# Mutational analysis of a nanobody designed against a Lacticaseibacillus Mg2+ and Co2+ transporter

Target sequence: MITCYQIQKQRNVQVATDDQANWIRVQSPLPQELQTLATKYGLPKTYVDAALDQHENARVEGLNPADDVPGLIVLRYPIEMTNEMGFRQFNTVPLTMILLADRVITVMDHPLQAFDDLAEQKLSPKPEEFALELLWRVLH

Starting nanobody (VHH) sequence: EVQLVESGGGLVQAGGSLGLSCSASGLNVRYNIMGWYRQAPGKQREFVARITSGGTINYADTVKGRFTISRDNAKNTVYLQMNSLKPEDTAVYYCSSERRFRERYWGQGTLVTVSS

Backbone model:
Amino acid sequence: MITCYQIQKQRNVQVATDDQANWIRVQSPLPQELQTLATKYGLPKTYVDAALDQHENARVEGLNPADDVPGLIVLRYPIEMTNEMGFRQFNTVPLTMILLADRVITVMDHPLQAFDDLAEQKLSPKPEEFALELLWRVLH
Amino acid sequence: EVQLVESGGGLVQAGGSLGLSCSASGLNVRYNIMGWYRQAPGKQREFVARITSGGTINYADTVKGRFTISRDNAKNTVYLQMNSLKPEDTAVYYCSSERRFRERYWGQGTLVTVSS
Repeated sequence: MITCYQIQKQRNVQVATDDQANWIRVQSPLPQELQTLATKYGLPKTYVDAALDQHENARVEGLNPADDVPGLIVLRYPIEMTNEMGFRQFNTVPLTMILLADRVITVMDHPLQAFDDLAEQKLSPKPEEFALELLWRVLH
Repeated sequence: EVQLVESGGGLVQAGGSLGLSCSASGLNVRYNIMGWYRQAPGKQREFVARITSGGTINYADTVKGRFTISRDNAKNTVYLQMNSLKPEDTAVYYCSSERRFRERYWGQGTLVTVSS
């Protein structure tokens, strides 16, 4: 599922298409959905593979603008689940952030209430800044 | 080293058409916000058109409907097609790029003269 937001100074607006958005939120994607975005935005194959790999390690790539590639941030996010025995347990799922000049793409193969909440809250309209706000919320 | 090299400028009669190109080296136009600006004699540089990494296009109101920005990622080149030219369009036209973290680069410019 792809949800597109335009993060604005006064409010955030959900928009119909990714080309109108500065935050493209990809949740539990079919591989075709992510591949379509990757072709459109020229995302490196290794970034797509990382976003689809449930076992991908936390890492960063391309954060220096002079690298002339999109930025990549991969985190392991803890998710509480109930096992078949009825006990609470925590697993981790990857959260991938891809930084382009004018937008951020986030990919997670799980719902994330923190992002639902942030989509309704004031964020900086600058992609490099609201990406850090998203990251900060995830880490705390 | 980043270089943006404009070409295609020249003299054209009012009502005519002209195509500009901007060849980039040292950056990939695919990942950058690419744009065209212009500066008439004695005036400040003004925005003309831009195309984002995702293909979103914006125009200045004064050129909307007459100018078309486009991009060829394989050739690492950005274009500005100018139709229905007016004497007011006379200016030096500059190609620009903006990377993440707001690094901006400029070409040397190409002169467009529109005669009455």

The target was a truncated Mg2+ and Co2+ transporter protein from Lacticaseibacillus, possibly a single domain of it. The site centred on two target loops, one spanning Gly62 to Pro70 and including the acidic Asp68, the other spanning Leu100 to Arg103. Target Asp19, Glu128 and the stretch from Thr39 to Pro44 also contributed.

In the starting complex, the binder's CDR1 lay against target Gly42 and both loops, CDR2 met Asp19, Asp102 and Arg103, and CDR3 reached both loops and Glu128. Residues are numbered sequentially along each chain, not by an antibody scheme.

All structures and binding outcomes described here were computed, and none was measured. Each design was compared with its parent, the best design up to that point, and all mutations were in the binder.

## The CDR3 base and the CDR2 contact with target Asp102

The E98V design was predicted to bind about as well as its parent. Both glutamate and valine only grazed target Ala101, which suggests that the charge at this position mattered little to the interface. Glu98 was retained.

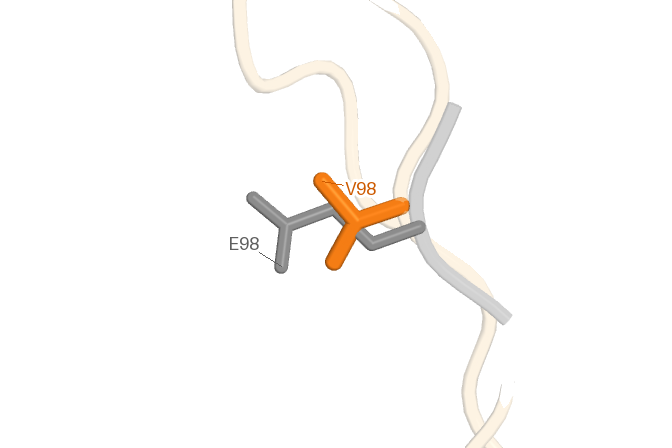
Close-up of E98V with the old side chain in gray and the new one in orange; target residues, blue in the close-ups, are too distant to be drawn here. Dashes in these pictures mark polar contacts in a single prediction; the discussion ignores those that don't recur across predictions.

T52L, in CDR2, was far superior by the score and became the parent. Thr52 had hydrogen-bonded to target Asp102 and Arg103, whereas leucine simply rested against Asp102. Elsewhere, binder Asn32 gained a hydrogen bond to target Asp68 and binder Ser53 settled against target Tyr41 and Leu100, while binder Arg100 lost contact with target Ala101. The threonine's hydrogen bonds were evidently dispensable, and a nonpolar side chain may have let the surrounding loops seat better.

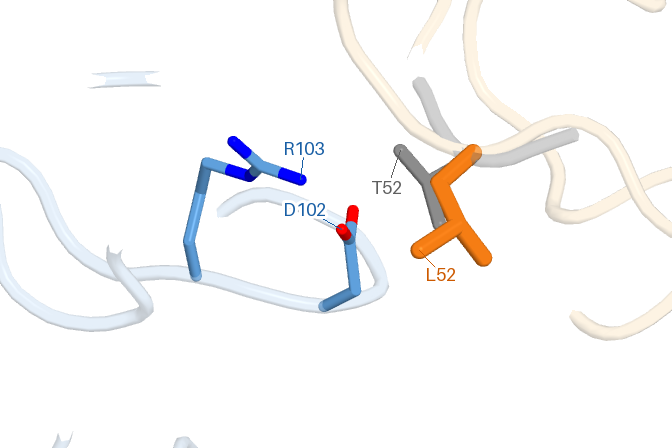
Close-up of T52L with target Asp102 and Arg103.

S53Y/E103L was far less likely to bind, by the model, and was dropped. Ser53 had fitted against target Tyr41 and Leu100 while hydrogen-bonding to Asp102, and binder Glu103 had only skimmed target Pro65. The mutant could not be placed reliably on the target, leaving no new contacts to interpret. Crowding by the tyrosine ring was a plausible cause, but the two mutations were not separated.

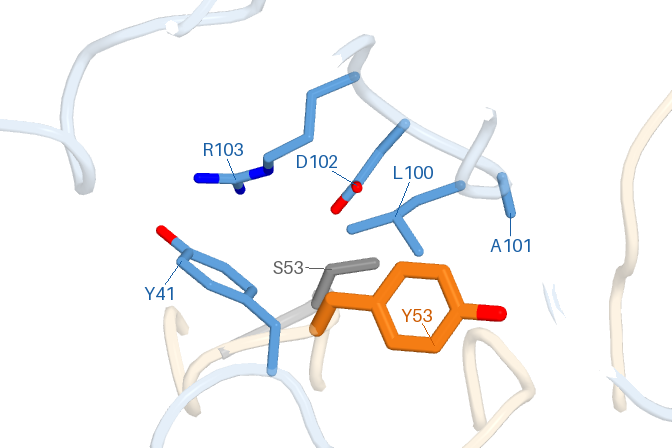
Close-up of S53Y with target Tyr41 and Leu100 to Arg103.

With R99N in CDR3, the nanobody was predicted to bind better, and the mutation was carried forward. Arg99 had touched target Pro65 and formed a salt bridge with Asp68, whereas asparagine made only marginal contact with Asp68 and Ala101. Binder Phe101 gained contact with target Leu63 and left Glu128, binder Arg102 acquired a hydrogen bond to the backbone of target Ala101, and binder Ser53 lost contact with target Leu100. The shorter side chain may have allowed a CDR3 fit that was worth more than the salt bridge.

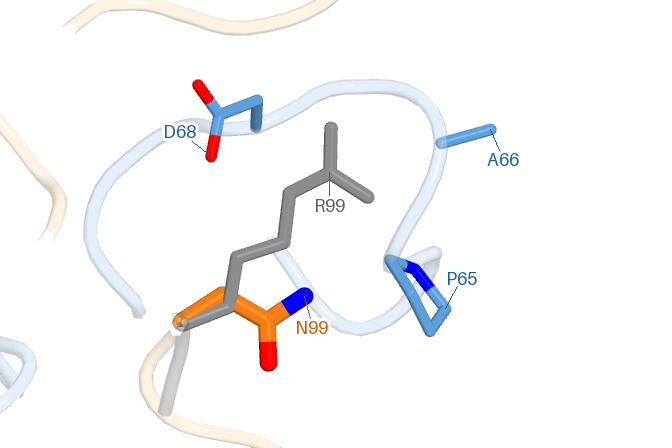
Close-up of R99N with target Pro65, Ala66 and Asp68.

S53K was predicted to bind far worse and was discarded. The parent's serine lay against target Tyr41 and Arg103, bonding to Asp102 through its hydroxyl and to Asp102 and Arg103 through its backbone. Although lysine might have paired with the aspartate, no dependable complex emerged. The position probably needed a short hydrogen-bonding group more than a complementary charge.

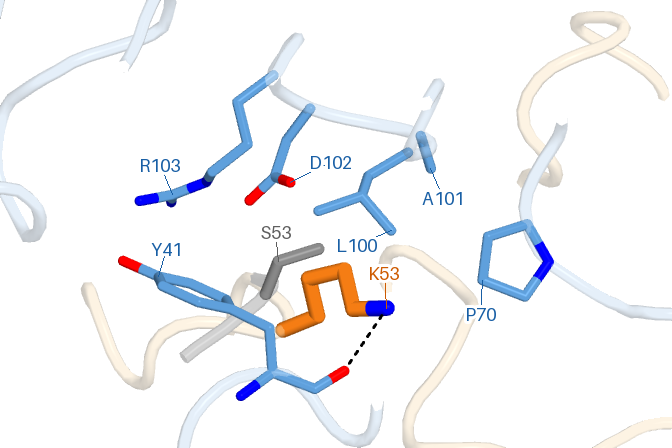
Close-up of S53K with target Tyr41, Pro70 and Leu100 to Arg103.

## The aromatic contacts and the neighbouring loops

The CDR1 pair Y31H/I33L was inferior by the score, so the parent stood. Tyr31 had contacted target Gly42, Val69 and Pro70 and hydrogen-bonded to the Gly42 backbone. Histidine kept that bond and added one to the backbone of target Asp68, but its packing was confined to Pro70. Leu33 met target Ala101 and Asp102 as isoleucine had. The contacts pointed to the smaller, more polar ring, though a contribution from I33L could not be excluded.

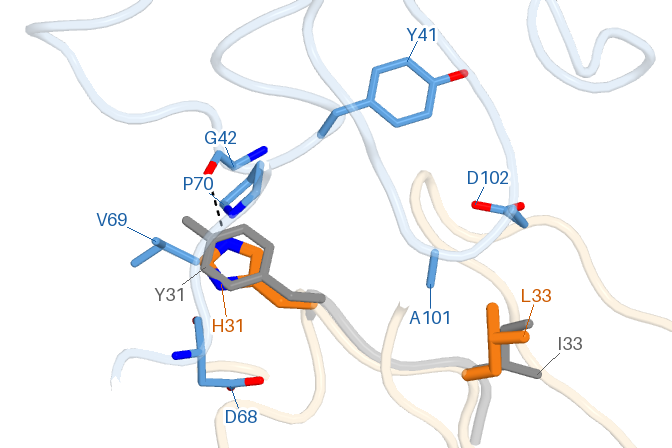
Close-up of Y31H/I33L with target Tyr41, Gly42, Asp68 to Pro70, Ala101 and Asp102.

F101W left predicted binding essentially unchanged and was not adopted. Either ring lay along target Leu63, Asn64 and Pro65, and binder Ser53 regained contact with target Leu100. This surface appeared to accommodate the larger aromatic group without rewarding it.

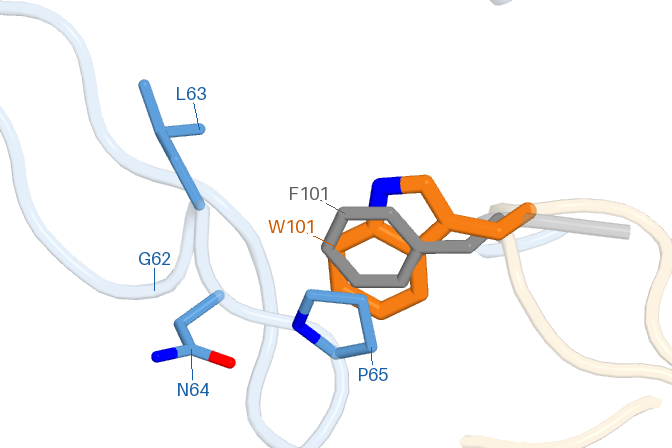
Close-up of F101W with target Gly62 to Pro65.

By the model, S53R/T56L was much less likely to bind, and neither mutation was kept. It removed the serine hydroxyl that bonded to target Asp102, along with a threonine that bonded to target Arg103 and the Asp19 backbone. The resulting binding mode was too uncertain to read. Arginine may have been crowded or repelled by target Arg103, and a leucine side chain cannot form hydrogen bonds, so either change could have contributed.

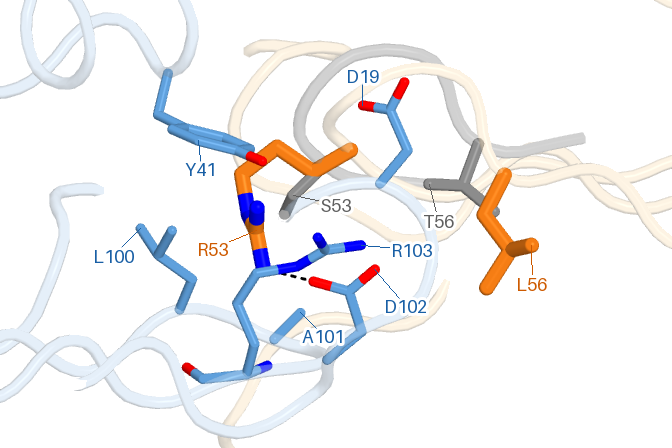
Close-up of S53R/T56L with target Asp19, Tyr41 and Leu100 to Arg103.

Y31G/R100K was far inferior by the score and was set aside. Gly31 formed a backbone-to-backbone hydrogen bond with target Ala101, but the tyrosine's contacts with Gly42, Val69 and Pro70 were gone. Lys100 preserved the arginine's bonds to the backbones of target Gly62 and Val69 and stayed against Leu99, exchanging Leu100 for Pro70 and Gly71. Despite new contacts elsewhere with target Tyr41, Arg103 and Glu128, binder Asn28 and Asn32 lost their bonds to target Asp68, and binder Leu52 left target Asp102. Together, the mutations seemed to have shifted the whole interface.

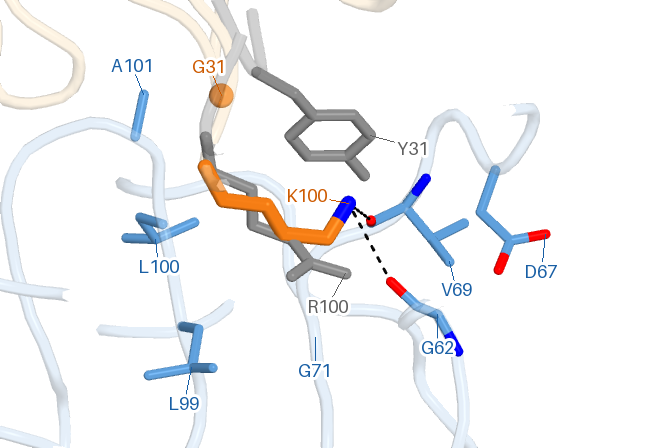
Close-up of Y31G/R100K with target Gly62, Asp67, Val69, Gly71 and Leu99 to Ala101.

The S53W/R102L design was predicted to bind much worse and went no further. Tryptophan replaced the small serine beside target Tyr41 and Asp102, while leucine replaced an arginine that formed a salt bridge with target Glu128 and bonded to the Ala101 backbone. No trustworthy arrangement of the two chains was obtained. Added bulk in CDR2 and lost charge pairing in CDR3 were both credible explanations.

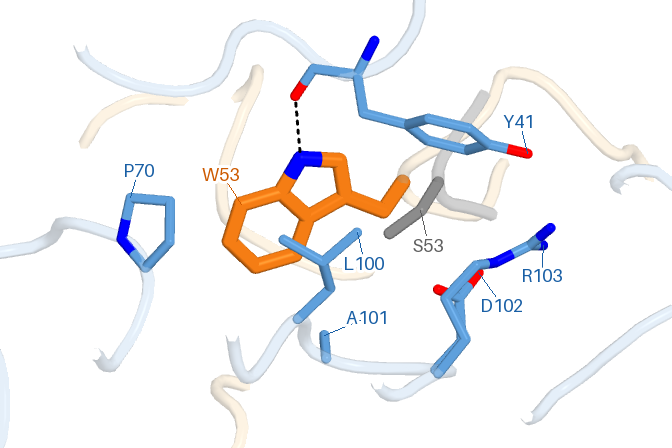
Close-up of S53W with target Tyr41, Pro70 and Leu100 to Arg103.

## Around the target's Asp68 loop

N28R/N32H made the nanobody more likely to bind, by the model, and this design became the parent. Asn28 had reached target Asp68 only through its own backbone. Arginine kept that bond and added a salt bridge to Asp68 and hydrogen bonds to the backbones of target Asp67 and Asp68. His32 bonded to Asp68 as Asn32 had. A long cationic side chain plausibly suited this acidic stretch, although neither mutation was tested alone.

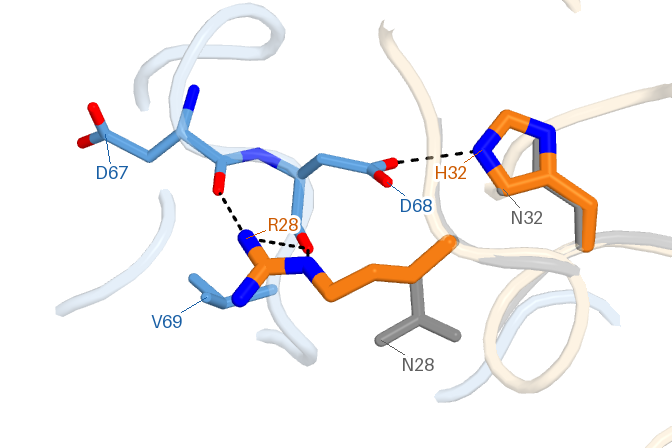
Close-up of N28R/N32H with target Asp67, Asp68 and Val69.

On its own, R100K was predicted to bind worse, and arginine was retained. In this parent, Arg100 bonded to the backbone of target Gly62 and lay along Leu99, Leu100 and Ala101. Lysine bonded to the backbones of target Gly62, Asp67 and Val69 and touched Pro70, Gly71 and Leu99. Binder Phe101 gained contact with target Asn64, but binder Arg28 lost its bond to Asp67 and binder Ser53 its packing against target Arg103. The extra hydrogen bonds apparently did not offset these losses and the fit of the broad guanidinium group.

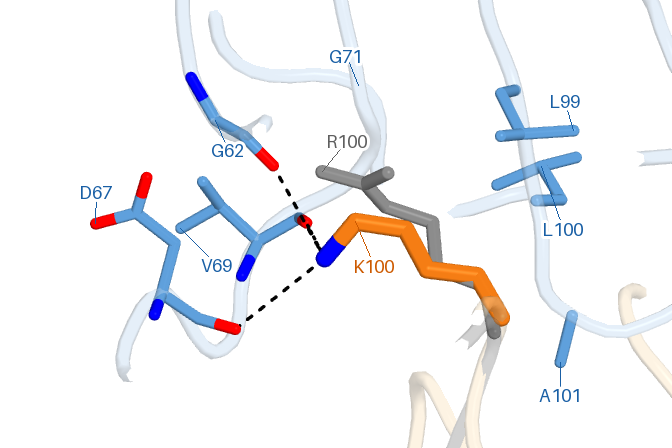
Close-up of R100K with target Gly62, Asp67, Val69, Gly71 and Leu99 to Ala101.

Y31H alone proved far inferior by the score and was rejected. Histidine still touched target Gly42 and Pro70 but lacked the tyrosine's hydrogen bond to Gly42 and its contact with Val69. In CDR2, Ser53 no longer rested against target Tyr41 and Arg103, and Thr56 lost its bond to Arg103. Consistent with the earlier histidine and glycine designs, the reach and ring surface of tyrosine appeared to help seat the binder.

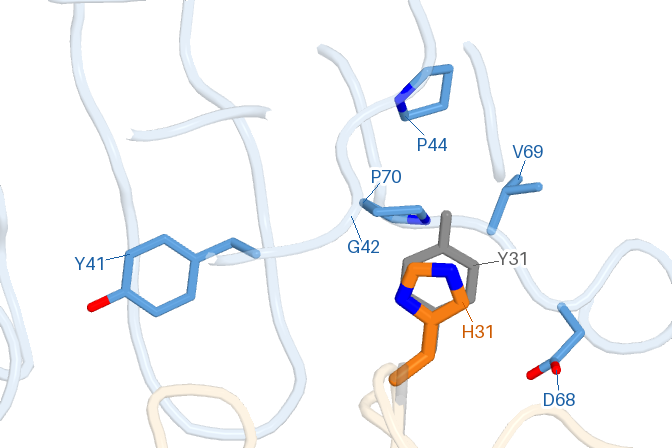
Close-up of Y31H with target Tyr41, Gly42, Pro44 and Asp68 to Pro70.

## The CDR2 turn beside target Tyr41

R28H/S53Y was far less likely to bind, by the model, leaving the parent in place. His28 hydrogen-bonded to target Asp68 but lost the salt bridge and the bonds to the target backbone. Tyr53 was accommodated this time against target Tyr41, Leu100 and Asp102, keeping its backbone bonds but not the serine's side-chain bond to Asp102. Either loss of polar contact may have mattered.

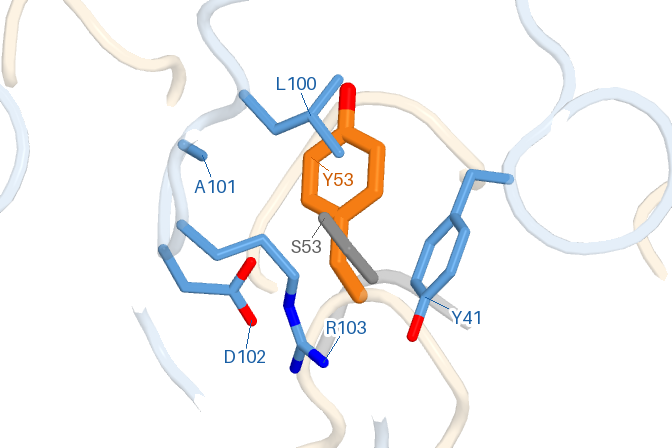
Close-up of S53Y with target Tyr41 and Leu100 to Arg103.

G54L was predicted to bind far worse and was not kept. Glycine had scarcely reached target Asp19, Lys40 and Tyr41, whereas leucine pressed against these and Arg103. Meanwhile, binder Arg30 lost its hydrogen bond to the backbone of target Thr39, and binder Thr56 its bond to Arg103. The added side chain may have wedged the surfaces apart or strained a turn that relied on glycine's flexibility.

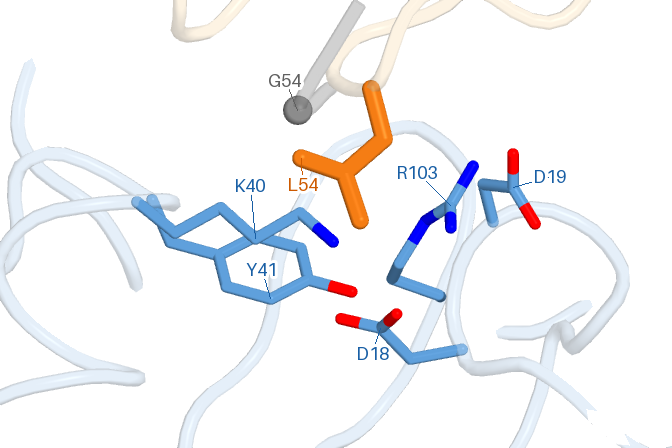
Close-up of G54L with target Asp18, Asp19, Lys40, Tyr41 and Arg103.

## The complete interface

The best design carried N28R/N32H/T52L/R99N. It was predicted to bind far better than the starting nanobody, and its interface was modelled with confidence.

Final sequence: EVQLVESGGGLVQAGGSLGLSCSASGLRVRYHIMGWYRQAPGKQREFVARILSGGTINYADTVKGRFTISRDNAKNTVYLQMNSLKPEDTAVYYCSSENRFRERYWGQGTLVTVSS

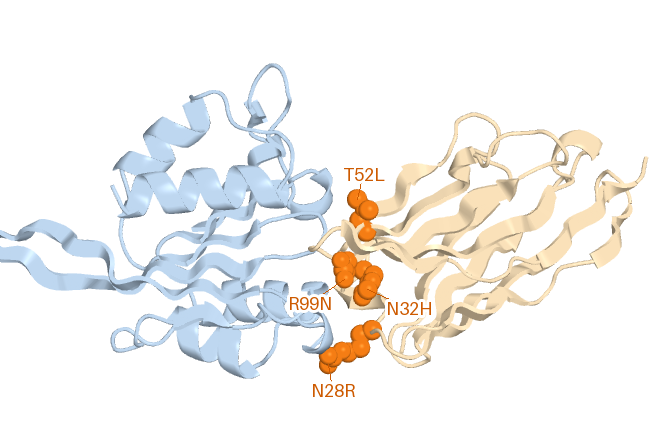
The whole final complex, with the target in pale blue, the binder in pale orange and the side chains that differ from the start as orange spheres.

In CDR1, the predictions favored tyrosine at position 31, spanning target Gly42, Val69 and Pro70, and cationic Arg28 together with hydrogen-bonding His32 at target Asp68. In CDR2, they favored nonpolar Leu52, small polar Ser53 against target Asp102, and glycine at position 54. In CDR3, they preferred the shorter asparagine at position 99 and arginine at position 100, and accepted either phenylalanine or tryptophan at position 101. Binder Thr56 and Arg102 supplied polar contacts to target Arg103 and Glu128, respectively, though neither was varied alone.

The predictions disfavored a smaller residue in place of binder Tyr31, lysine at position 100, leucine at position 54, and every design with a large side chain at position 53. A new contact at the mutated residue was not enough to improve predicted binding when other parts of the binder lost theirs.